# Shaping a nanobody against a Paenibacillus VOC domain protein

The nanobody covers a patch of strands and adjoining loops on a VOC domain-containing protein from Paenibacillus. Aromatic and aliphatic side chains make up much of this surface, with a few polar and charged ones among them. All structures and effects on binding described here are computed, not measured.

Target sequence: MMNEKEATLIKPELGGYFLYVRDLKKAIQMYCSLFEFPVKEEEVLFGHLYFMPNGIIIDSNDMEGRPIPEWLPVSLKLSTTDINTAFNYVQELGFNIVYGIDRSPIVSWFLFKDPDGNTLMMCEDHK

Starting nanobody: EVQLVESGGGLVQAGGSLRLSCVASGIIPPYGSMAWYRQPPGNERDWVATINPFFIAYADSVKGRFTVSRDNAKNTLYLQMNSLEPEDTATYYCWDSKRDIWGQGTLVTVSS

Folding the sequences together gives this model.
């Protein structure tokens, strides 16, 4: 028996996540390094869009001249198997730490941001 | 400098309730985790609950009976303890994760 047809008008899957940046080339380098994807600059569309394999869409459209907020809510949660190595790695790539490693029996996490003020959480789930 | 002061402990009969408070004397970072731990007599300190703006977590032994909450305006962490059992007898400590600062503790004794 094959998969049943989908029953919903709106699929319960994310089609992608727009990550808005001011410097497209720099952001592509930073995020591709972060996720260990090769950079494929030929895949930039319309001069402002870059689709990463994991569903993140880096977009510089209409970002020129916008103020960089100092405090933004967390918009993305990432996973790692080694919070200490990830903490050092994001800093080496040019991200800034917003909140250092917080440890608990079930999860360790930290917050970091890119040059455009996008705030991300890195999590290591413990078993 | 930040200091944590717990209060609300005391003697209560099994099945009863208590509400603990932990007042911080300084500004707690908006993202910071705060936690409750407890130390039963003659035993090590055990994790009870953690709260931050992103999640709340409980030890299995207290799930459904204890509720942690936080009032940022009052710099106060709370632990509502319901359906108390003699095994909940312990000194309860408040903890600030980022600074690794502990309060001095408040004793809870649950009698049968």
């Amino acid at each position: 028996m094959m998969n049943e047809k989908e029953a919903t008008l709106i699929k319960p899957e994310l089609g992608g996540y727009f990550l808005y940046v001011r410097d497209l080339k720099k952001a592509i380098q930073m995020y591709c390094s972060l996720f260990e994807f090769p950079v494929k600059e030929e895949e930039v569309l319309f001069g402002h869009l870059y689709f990463m394999p994991n569903g993140i869409i880096i977009d510089s459209n209409d970002m020129e001249g916008r103020p960089i907020p100092e405090w933004l809510p967390v918009s993305l949660k990432l996973s790692t198997t080694d919070i200490n190595t990830a903490f050092n790695y994001v800093q080496e790539l040019g991200f800034n730490i917003v909140y250092g490693i917080d440890r608990s029996p079930i999860v360790s996490w930290f917050l970091f941001k890119d040059p455009d003020g996008n705030t991300l959480m890195m999590c290591e789930d413990h078993k | 400098e930040v200091q944590l002061v717990e209060s609300g402990g005391g003697l209560v009969q099994a099945g009863g309730s208590l509400r603990l408070s932990c007042v911080a004397s300084g500004i707690i970072p908006p993202y910071g985790s705060m936690a409750w731990y407890r130390q039963p007599p003659g035993n090590e300190r055990d994790w009870v609950a953690t709260i931050n703006p992103f999640f709340i977590a409980y030890a299995d032994s207290v799930k459904g009976r204890f509720t942690v909450s936080r009032d940022n305006a009052k710099n106060t962490l709370y632990l509502q303890m319901n359906s108390l059992e003699p095994e909940d007898t312990a000194t309860y400590y408040c903890w600030d994760s980022k600074r690794d600062i502990w309060g001095q503790g408040t004793l809870v004794t649950v009698s049968s």

Numbering runs sequentially along each chain, without an antibody scheme. The target's strands present Y99, D102, S104, V107, W109, L111, M121 and C123, while its loops add V74, P105 and I106. Each round makes substitutions in the nanobody, starting from the best design so far and compared against it. Substitutions carry forward only where stated.

1. What does S33→A do to a CDR1 serine that hydrogen-bonds to target D102 through both backbone and side chain? The variant underperforms in silico and has no reliable placement on the target. Alanine lacks the hydroxyl, which suggests that the side-chain bond to this carboxylate matters.

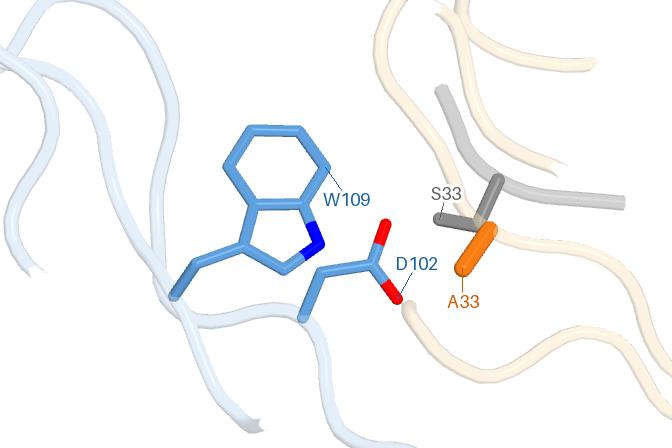
S33→A is shown with the old side chain gray, the new one orange, and target D102 and W109 blue. Each close-up shows one of several predicted models, with close polar atoms joined by dashes; the text goes by what most predictions agree on, which may be fewer bonds.

2. How does G32→A + N52→S fare, when the glycine grazes target Y99 and D102 and the CDR2 asparagine rests on target W109? The modelled interaction is about the same. Alanine stays in faint contact and serine only brushes W109, so the asparagine's packing may be dispensable.

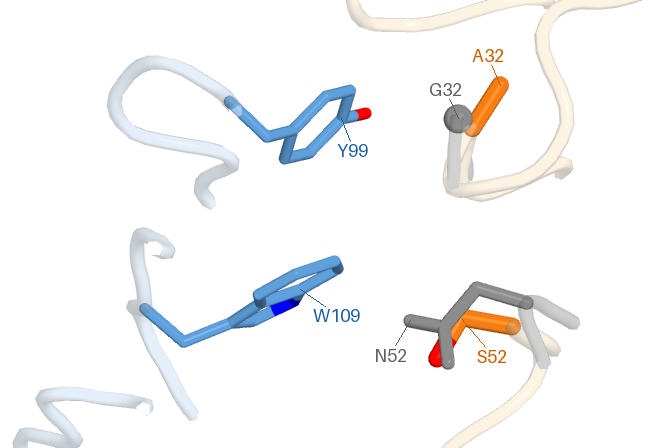
G32→A + N52→S appears beside target Y99 and W109.

3. What follows from Y31→K + F54→L, where the tyrosine lies against target V98, Y99 and L111, and the phenylalanine against target V74, W109, L111 and M121? The modelled interaction gets weaker, and no dependable pose emerges. Removing two rings from a hydrophobic surface probably costs packing, though their shares cannot be separated.

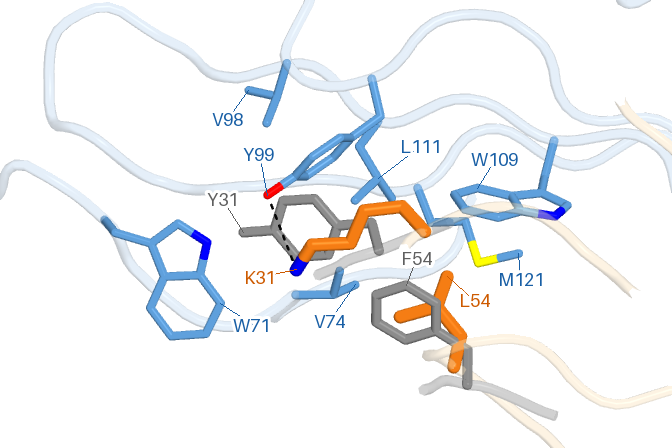
Y31→K + F54→L is drawn among target V74, Y99, W109, L111 and M121.

4. Does P29→H matter, at a CDR1 proline with no lasting target contact? It outperforms in silico and carries forward. Histidine settles against target Y99, so the gain plausibly comes from new ring packing, perhaps helped by freeing the backbone from proline.

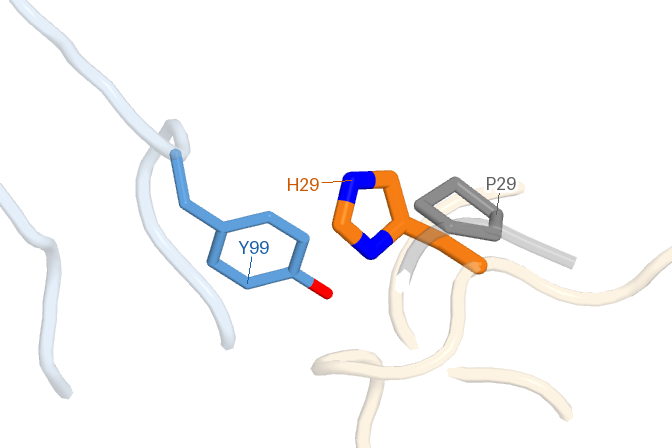
P29→H is shown next to target Y99.

5. What happens with S33→W + F54→M, replacing the serine bonded to target D102 and the ring on target V74, W109, L111 and M121? The modelled interaction gets far weaker, with no convincing placement. Tryptophan may crowd a small polar site, and flexible methionine may substitute poorly for a flat ring.

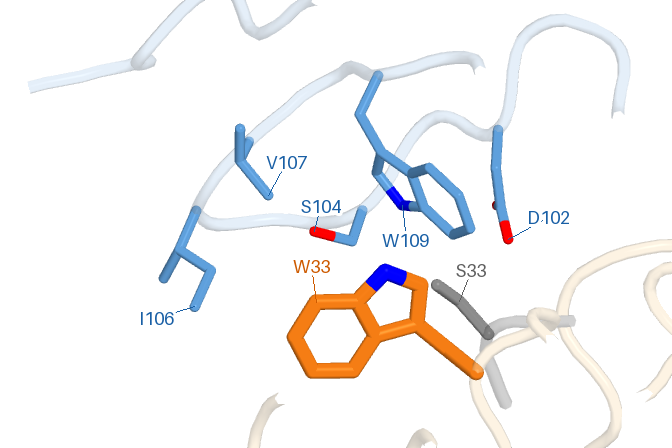
S33→W appears with target D102, S104, I106, V107 and W109.

6. How does G32→D + A57→D compare, given that the glycine skims target Y99 and D102 and the CDR2 alanine touches target I106? It performs about equally in silico. Binder D32 hydrogen-bonds to Y99, while binder D57 keeps I106 and forms a salt bridge with target K127. Other contacts appear too, but the cost of stripping water from two carboxylates may cancel these gains.

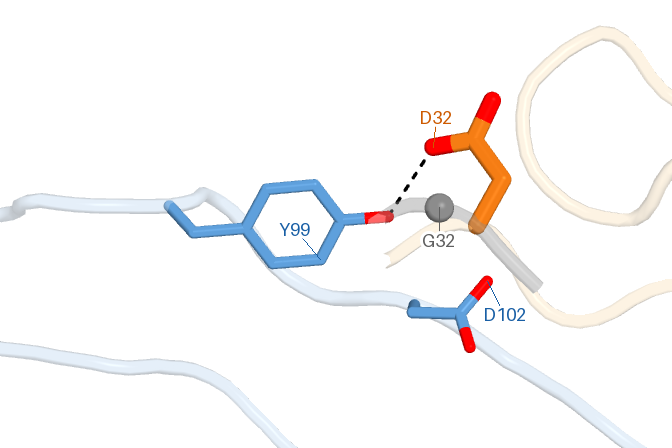
G32→D is drawn beside target Y99 and D102.

7. What comes of Y31→L + K98→Q, when the tyrosine covers target Y99 and L111 and the CDR3 lysine also leans on Y99? Little changes in modelled strength. Leucine retains the Y99 contact, while glutamine hardly reaches it. A nonaromatic hydrophobe therefore seems tolerable at binder position 31, at least in this pairing.

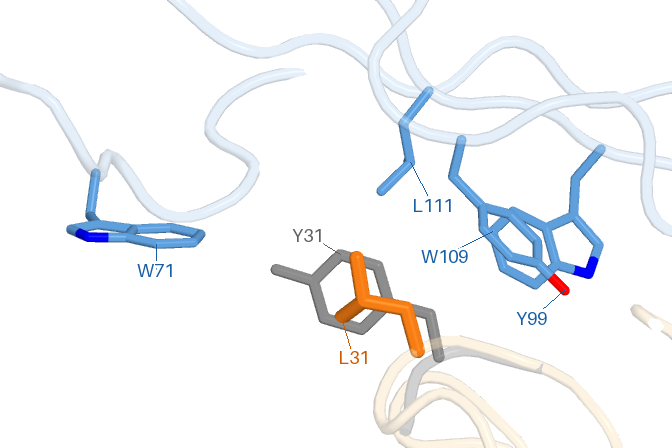
Y31→L is shown among target W71, Y99, W109 and L111.

8. What about Y31→R + A57→V, altering the tyrosine on target Y99 and L111 and the alanine on target I106? This pair underperforms in silico. Arginine keeps L111 but loses Y99, and valine only grazes target I106 and V107. The lost packing apparently outweighs a new salt bridge between binder D60 and target K127.

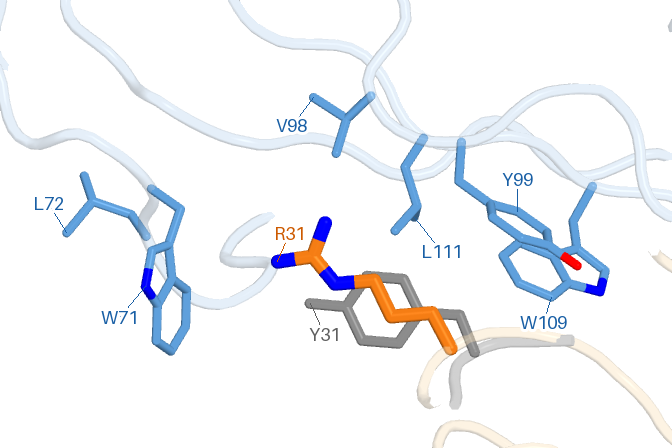
Y31→R appears near target W71, Y99, W109 and L111.

9. How does F54→I + W95→L turn out, where the phenylalanine meets target V74, W109, L111 and M121 and the CDR3 tryptophan brushes target R103? The modelled interaction weakens, and the pose is uncertain. Branched isoleucine may fit less well than a ring, although losing the tryptophan could also contribute.

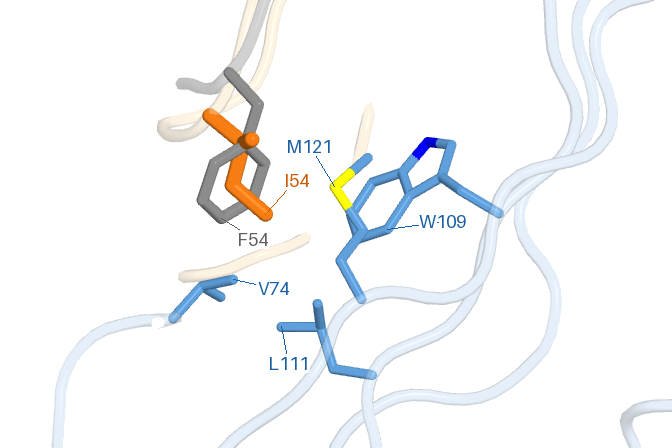
F54→I is drawn with target V74, W109, L111 and M121.

10. What is the effect of H29→I + Y31→W, when both old rings touch target Y99 and the tyrosine also reaches target L111? The variant underperforms by a wide margin in silico and cannot be placed reliably. Isoleucine may forfeit histidine's packing, and tryptophan may be too large for its site.

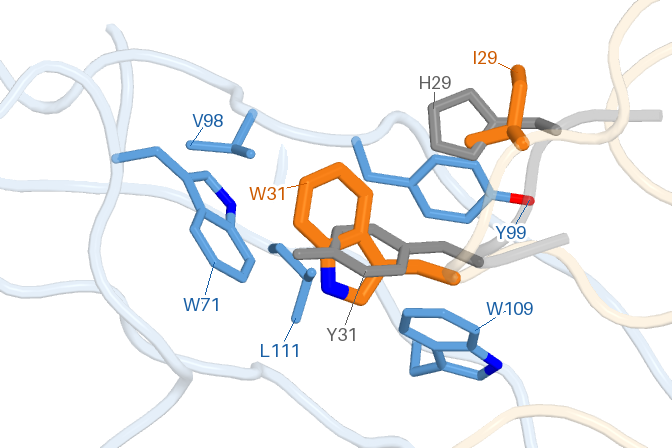
H29→I + Y31→W is shown near target Y99, W109 and L111.

11. Where does Y31→R + F55→Y lead, with the tyrosine on target Y99 and L111 and the CDR2 phenylalanine on target V107 and W109? A much weaker modelled interaction results, without a trustworthy pose. Both substitutions put more polar groups by hydrophobic surface, a possible cause, but the added hydroxyl is not tested alone.

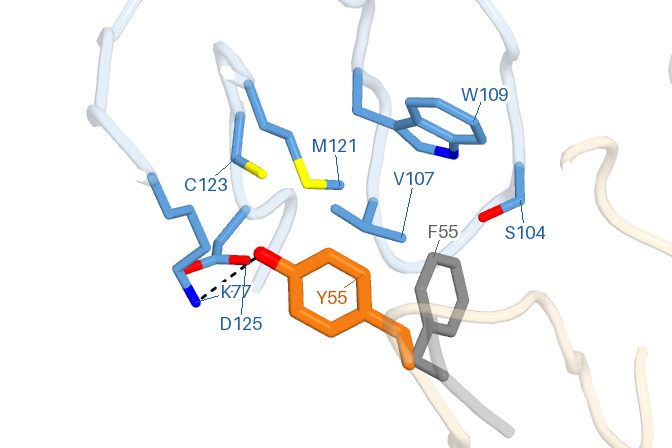
F55→Y appears among target V107, W109, M121 and C123.

12. What does G32→A + A57→G bring, where the glycine lightly touches target Y99 and D102 and the alanine rests on target I106? The modelled interaction gets stronger, and both substitutions are kept. Binder A32 forms a backbone hydrogen bond to Y99, binder Y31 gains target W109, and the new glycine scarcely meets I106. CDR1 may be better seated, but the same alanine brings no gain in round 2, so it cannot take sole credit.

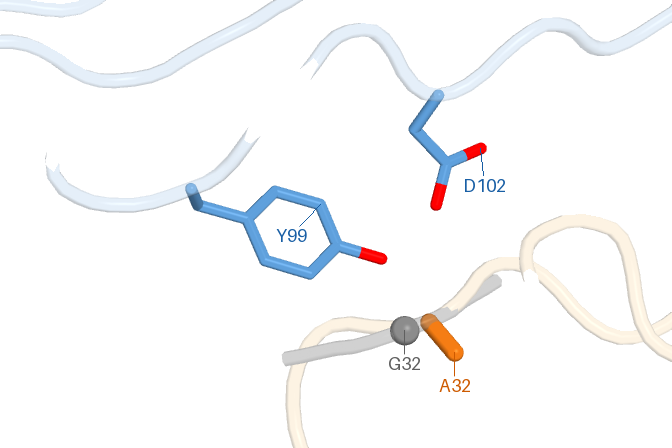
G32→A is drawn beside target Y99 and D102.

13. How does Y31→F + S97→K perform, given tyrosine's packing against target Y99, W109 and L111 and the CDR3 serine's hydrogen bond to target D102? It underperforms heavily in silico. Phenylalanine trades W109 for target W71, and the new lysine pairs with D102 and contacts target R103. Binder K98 loses a bond to the backbone of target G100. The long side chain may disturb CDR3 more than its salt bridge repays, though tyrosine's hydroxyl could matter too.

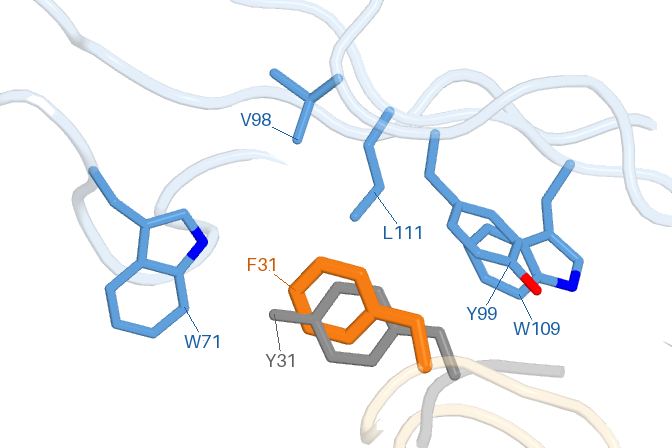
Y31→F is shown with target W71, Y99, W109 and L111.

14. What results from H29→Y + T50→I, when the histidine sits on target Y99 and the CDR2 threonine on target I106? The modelled interaction gets weaker. Isoleucine keeps I106 and adds target S104, but tyrosine finds no stable contact, and binder K98 again loses its bond to target G100. The losses around Y99 probably dominate.

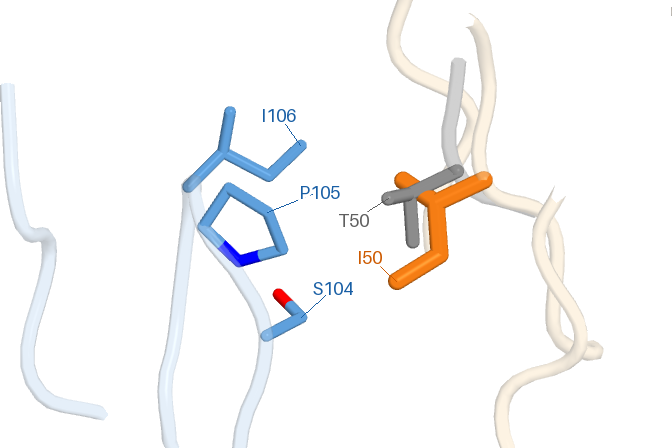
T50→I appears beside target S104, P105 and I106.

15. What about P53→D + K98→Q, where the CDR2 proline has no steady partner and the lysine touches target Y99 and D102 and bonds to the backbone of target G100 and I101? The pair outperforms in silico and joins the best design so far. Neither new residue holds a target contact, and binder N52 leaves target W109. The contacts do not explain this gain.

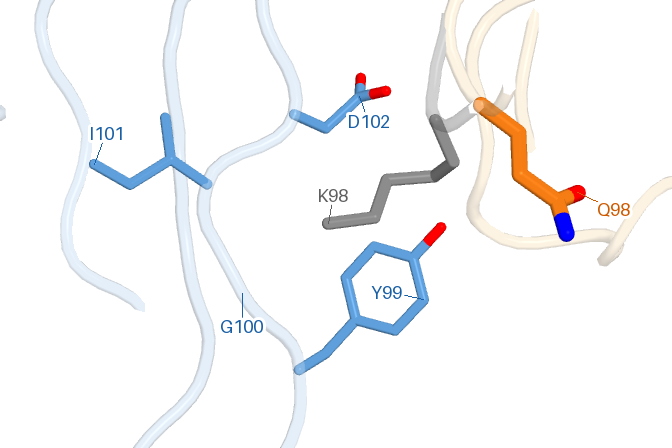
K98→Q is drawn with target Y99, G100, I101 and D102.

16. How does S33→Y + F55→W fare, changing the serine bonded to target D102 and the ring against target V107, W109, M121 and C123? The modelled interaction becomes far weaker, with no credible pose. Both replacements are larger, so crowding at either site is a reasonable explanation.

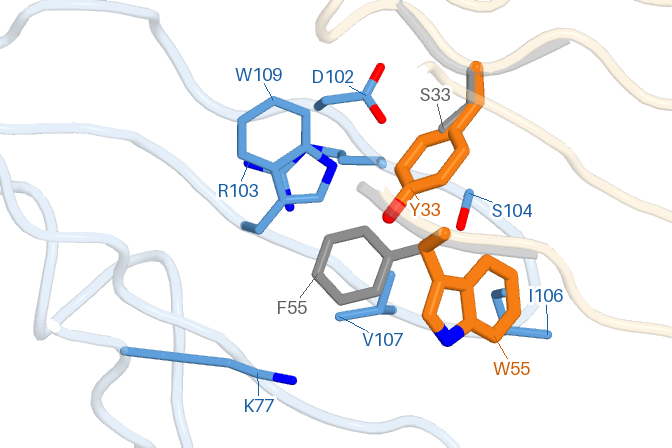
S33→Y + F55→W is overlaid on the earlier design's pose, near target D102, S104, V107 and W109.

17. What happens with H29→P + Q98→K, when the histidine contacts target Y99 and the glutamine has no regular partner? In silico, the variant underperforms greatly. Lysine regains Y99, but proline makes no lasting contact, and binder T50 and W95 lose target I106 and S104, respectively. This fits the value of histidine in round 4, though either reversal may contribute.

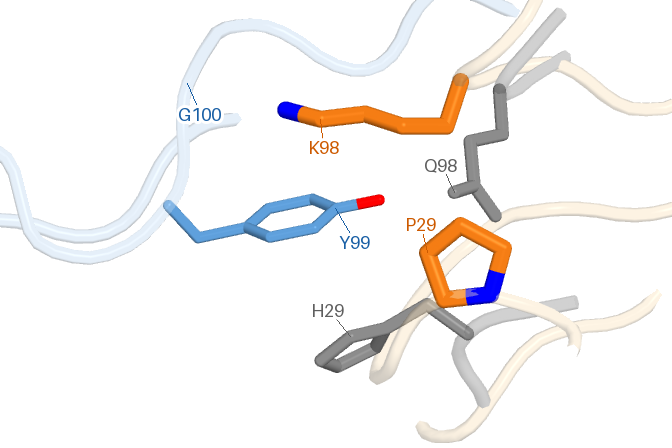
H29→P + Q98→K is shown beside target Y99 and G100.

18. What does A32→L + G57→M do, where alanine's backbone bonds to target Y99 and glycine skims target I106? It leaves the modelled interaction much weaker. Leucine keeps the bond and methionine lies against target I106 and V107, yet binder T50, F55 and W95 lose target I106, C123 and S104, respectively. The extra bulk may displace neighbouring contacts.

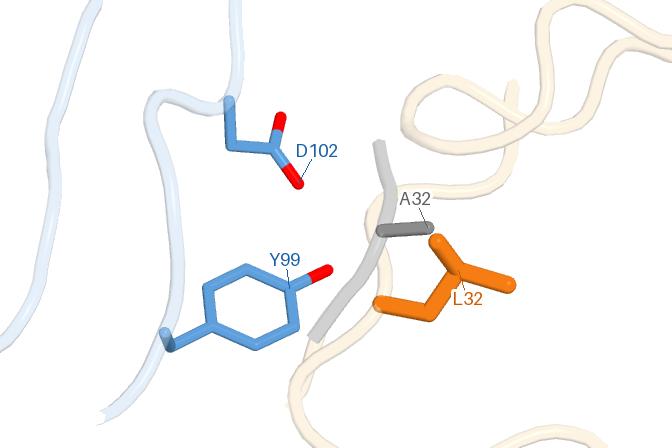
A32→L appears with target Y99 and D102.

19. How does A32→P affect the residue whose backbone bonds to target Y99? It underperforms sharply in silico. The bond disappears, as do the contacts of binder H29, Y31 and W95 with target Y99, W109 and S104, respectively. Proline has no amide hydrogen to donate, and its rigid ring probably reshapes CDR1.

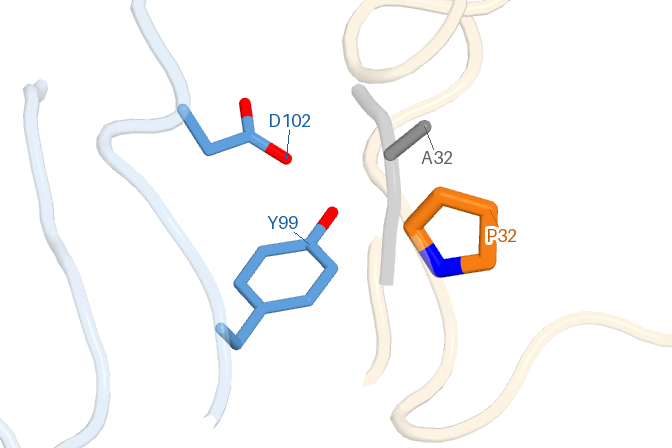
A32→P is drawn beside target Y99 and D102.

The best design overall comes from round 15 and carries P29→H + G32→A + P53→D + A57→G + K98→Q. It far outperforms the start in silico, and its interface is predicted with moderate confidence.

Final nanobody: EVQLVESGGGLVQAGGSLRLSCVASGIIHPYASMAWYRQPPGNERDWVATINDFFIGYADSVKGRFTVSRDNAKNTLYLQMNSLEPEDTATYYCWDSQRDIWGQGTLVTVSS

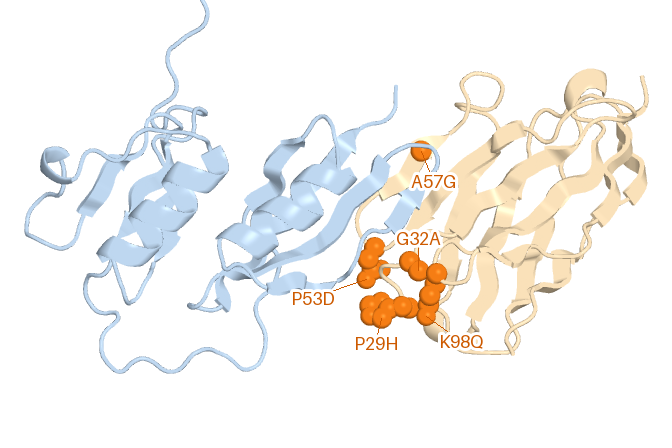
The final complex shows the target in pale blue and the binder in pale orange, with side chains that differ from the start as orange spheres.

The predictions favor aromatic packing around small polar side chains. In CDR2, binder F54 and F55 cover the hydrophobic surface around target W109 and M121. Every variant replacing either underperforms, though always alongside another substitution. Around target Y99, the predictions favor histidine at binder position 29, tyrosine or possibly leucine at 31, and a small residue with a free backbone amide at 32. Target D102 is served by the hydroxyls of binder S33 and S97, with the clearest evidence for S33. Binder Y37, W47, T50 and W95 cover target S104 through I106, and glycine at binder position 57 may leave them room. Binder D53 and Q98 are favored as a pair, for unclear reasons.

The predictions disfavor proline at binder positions 29 and 32 and, less certainly, positive charge at 31 or bulky side chains at 32, 33, 57 and 97. Added salt bridges accompany no predicted gain here, so preserving the existing packing and hydrogen bonds appears more useful than adding charge pairs.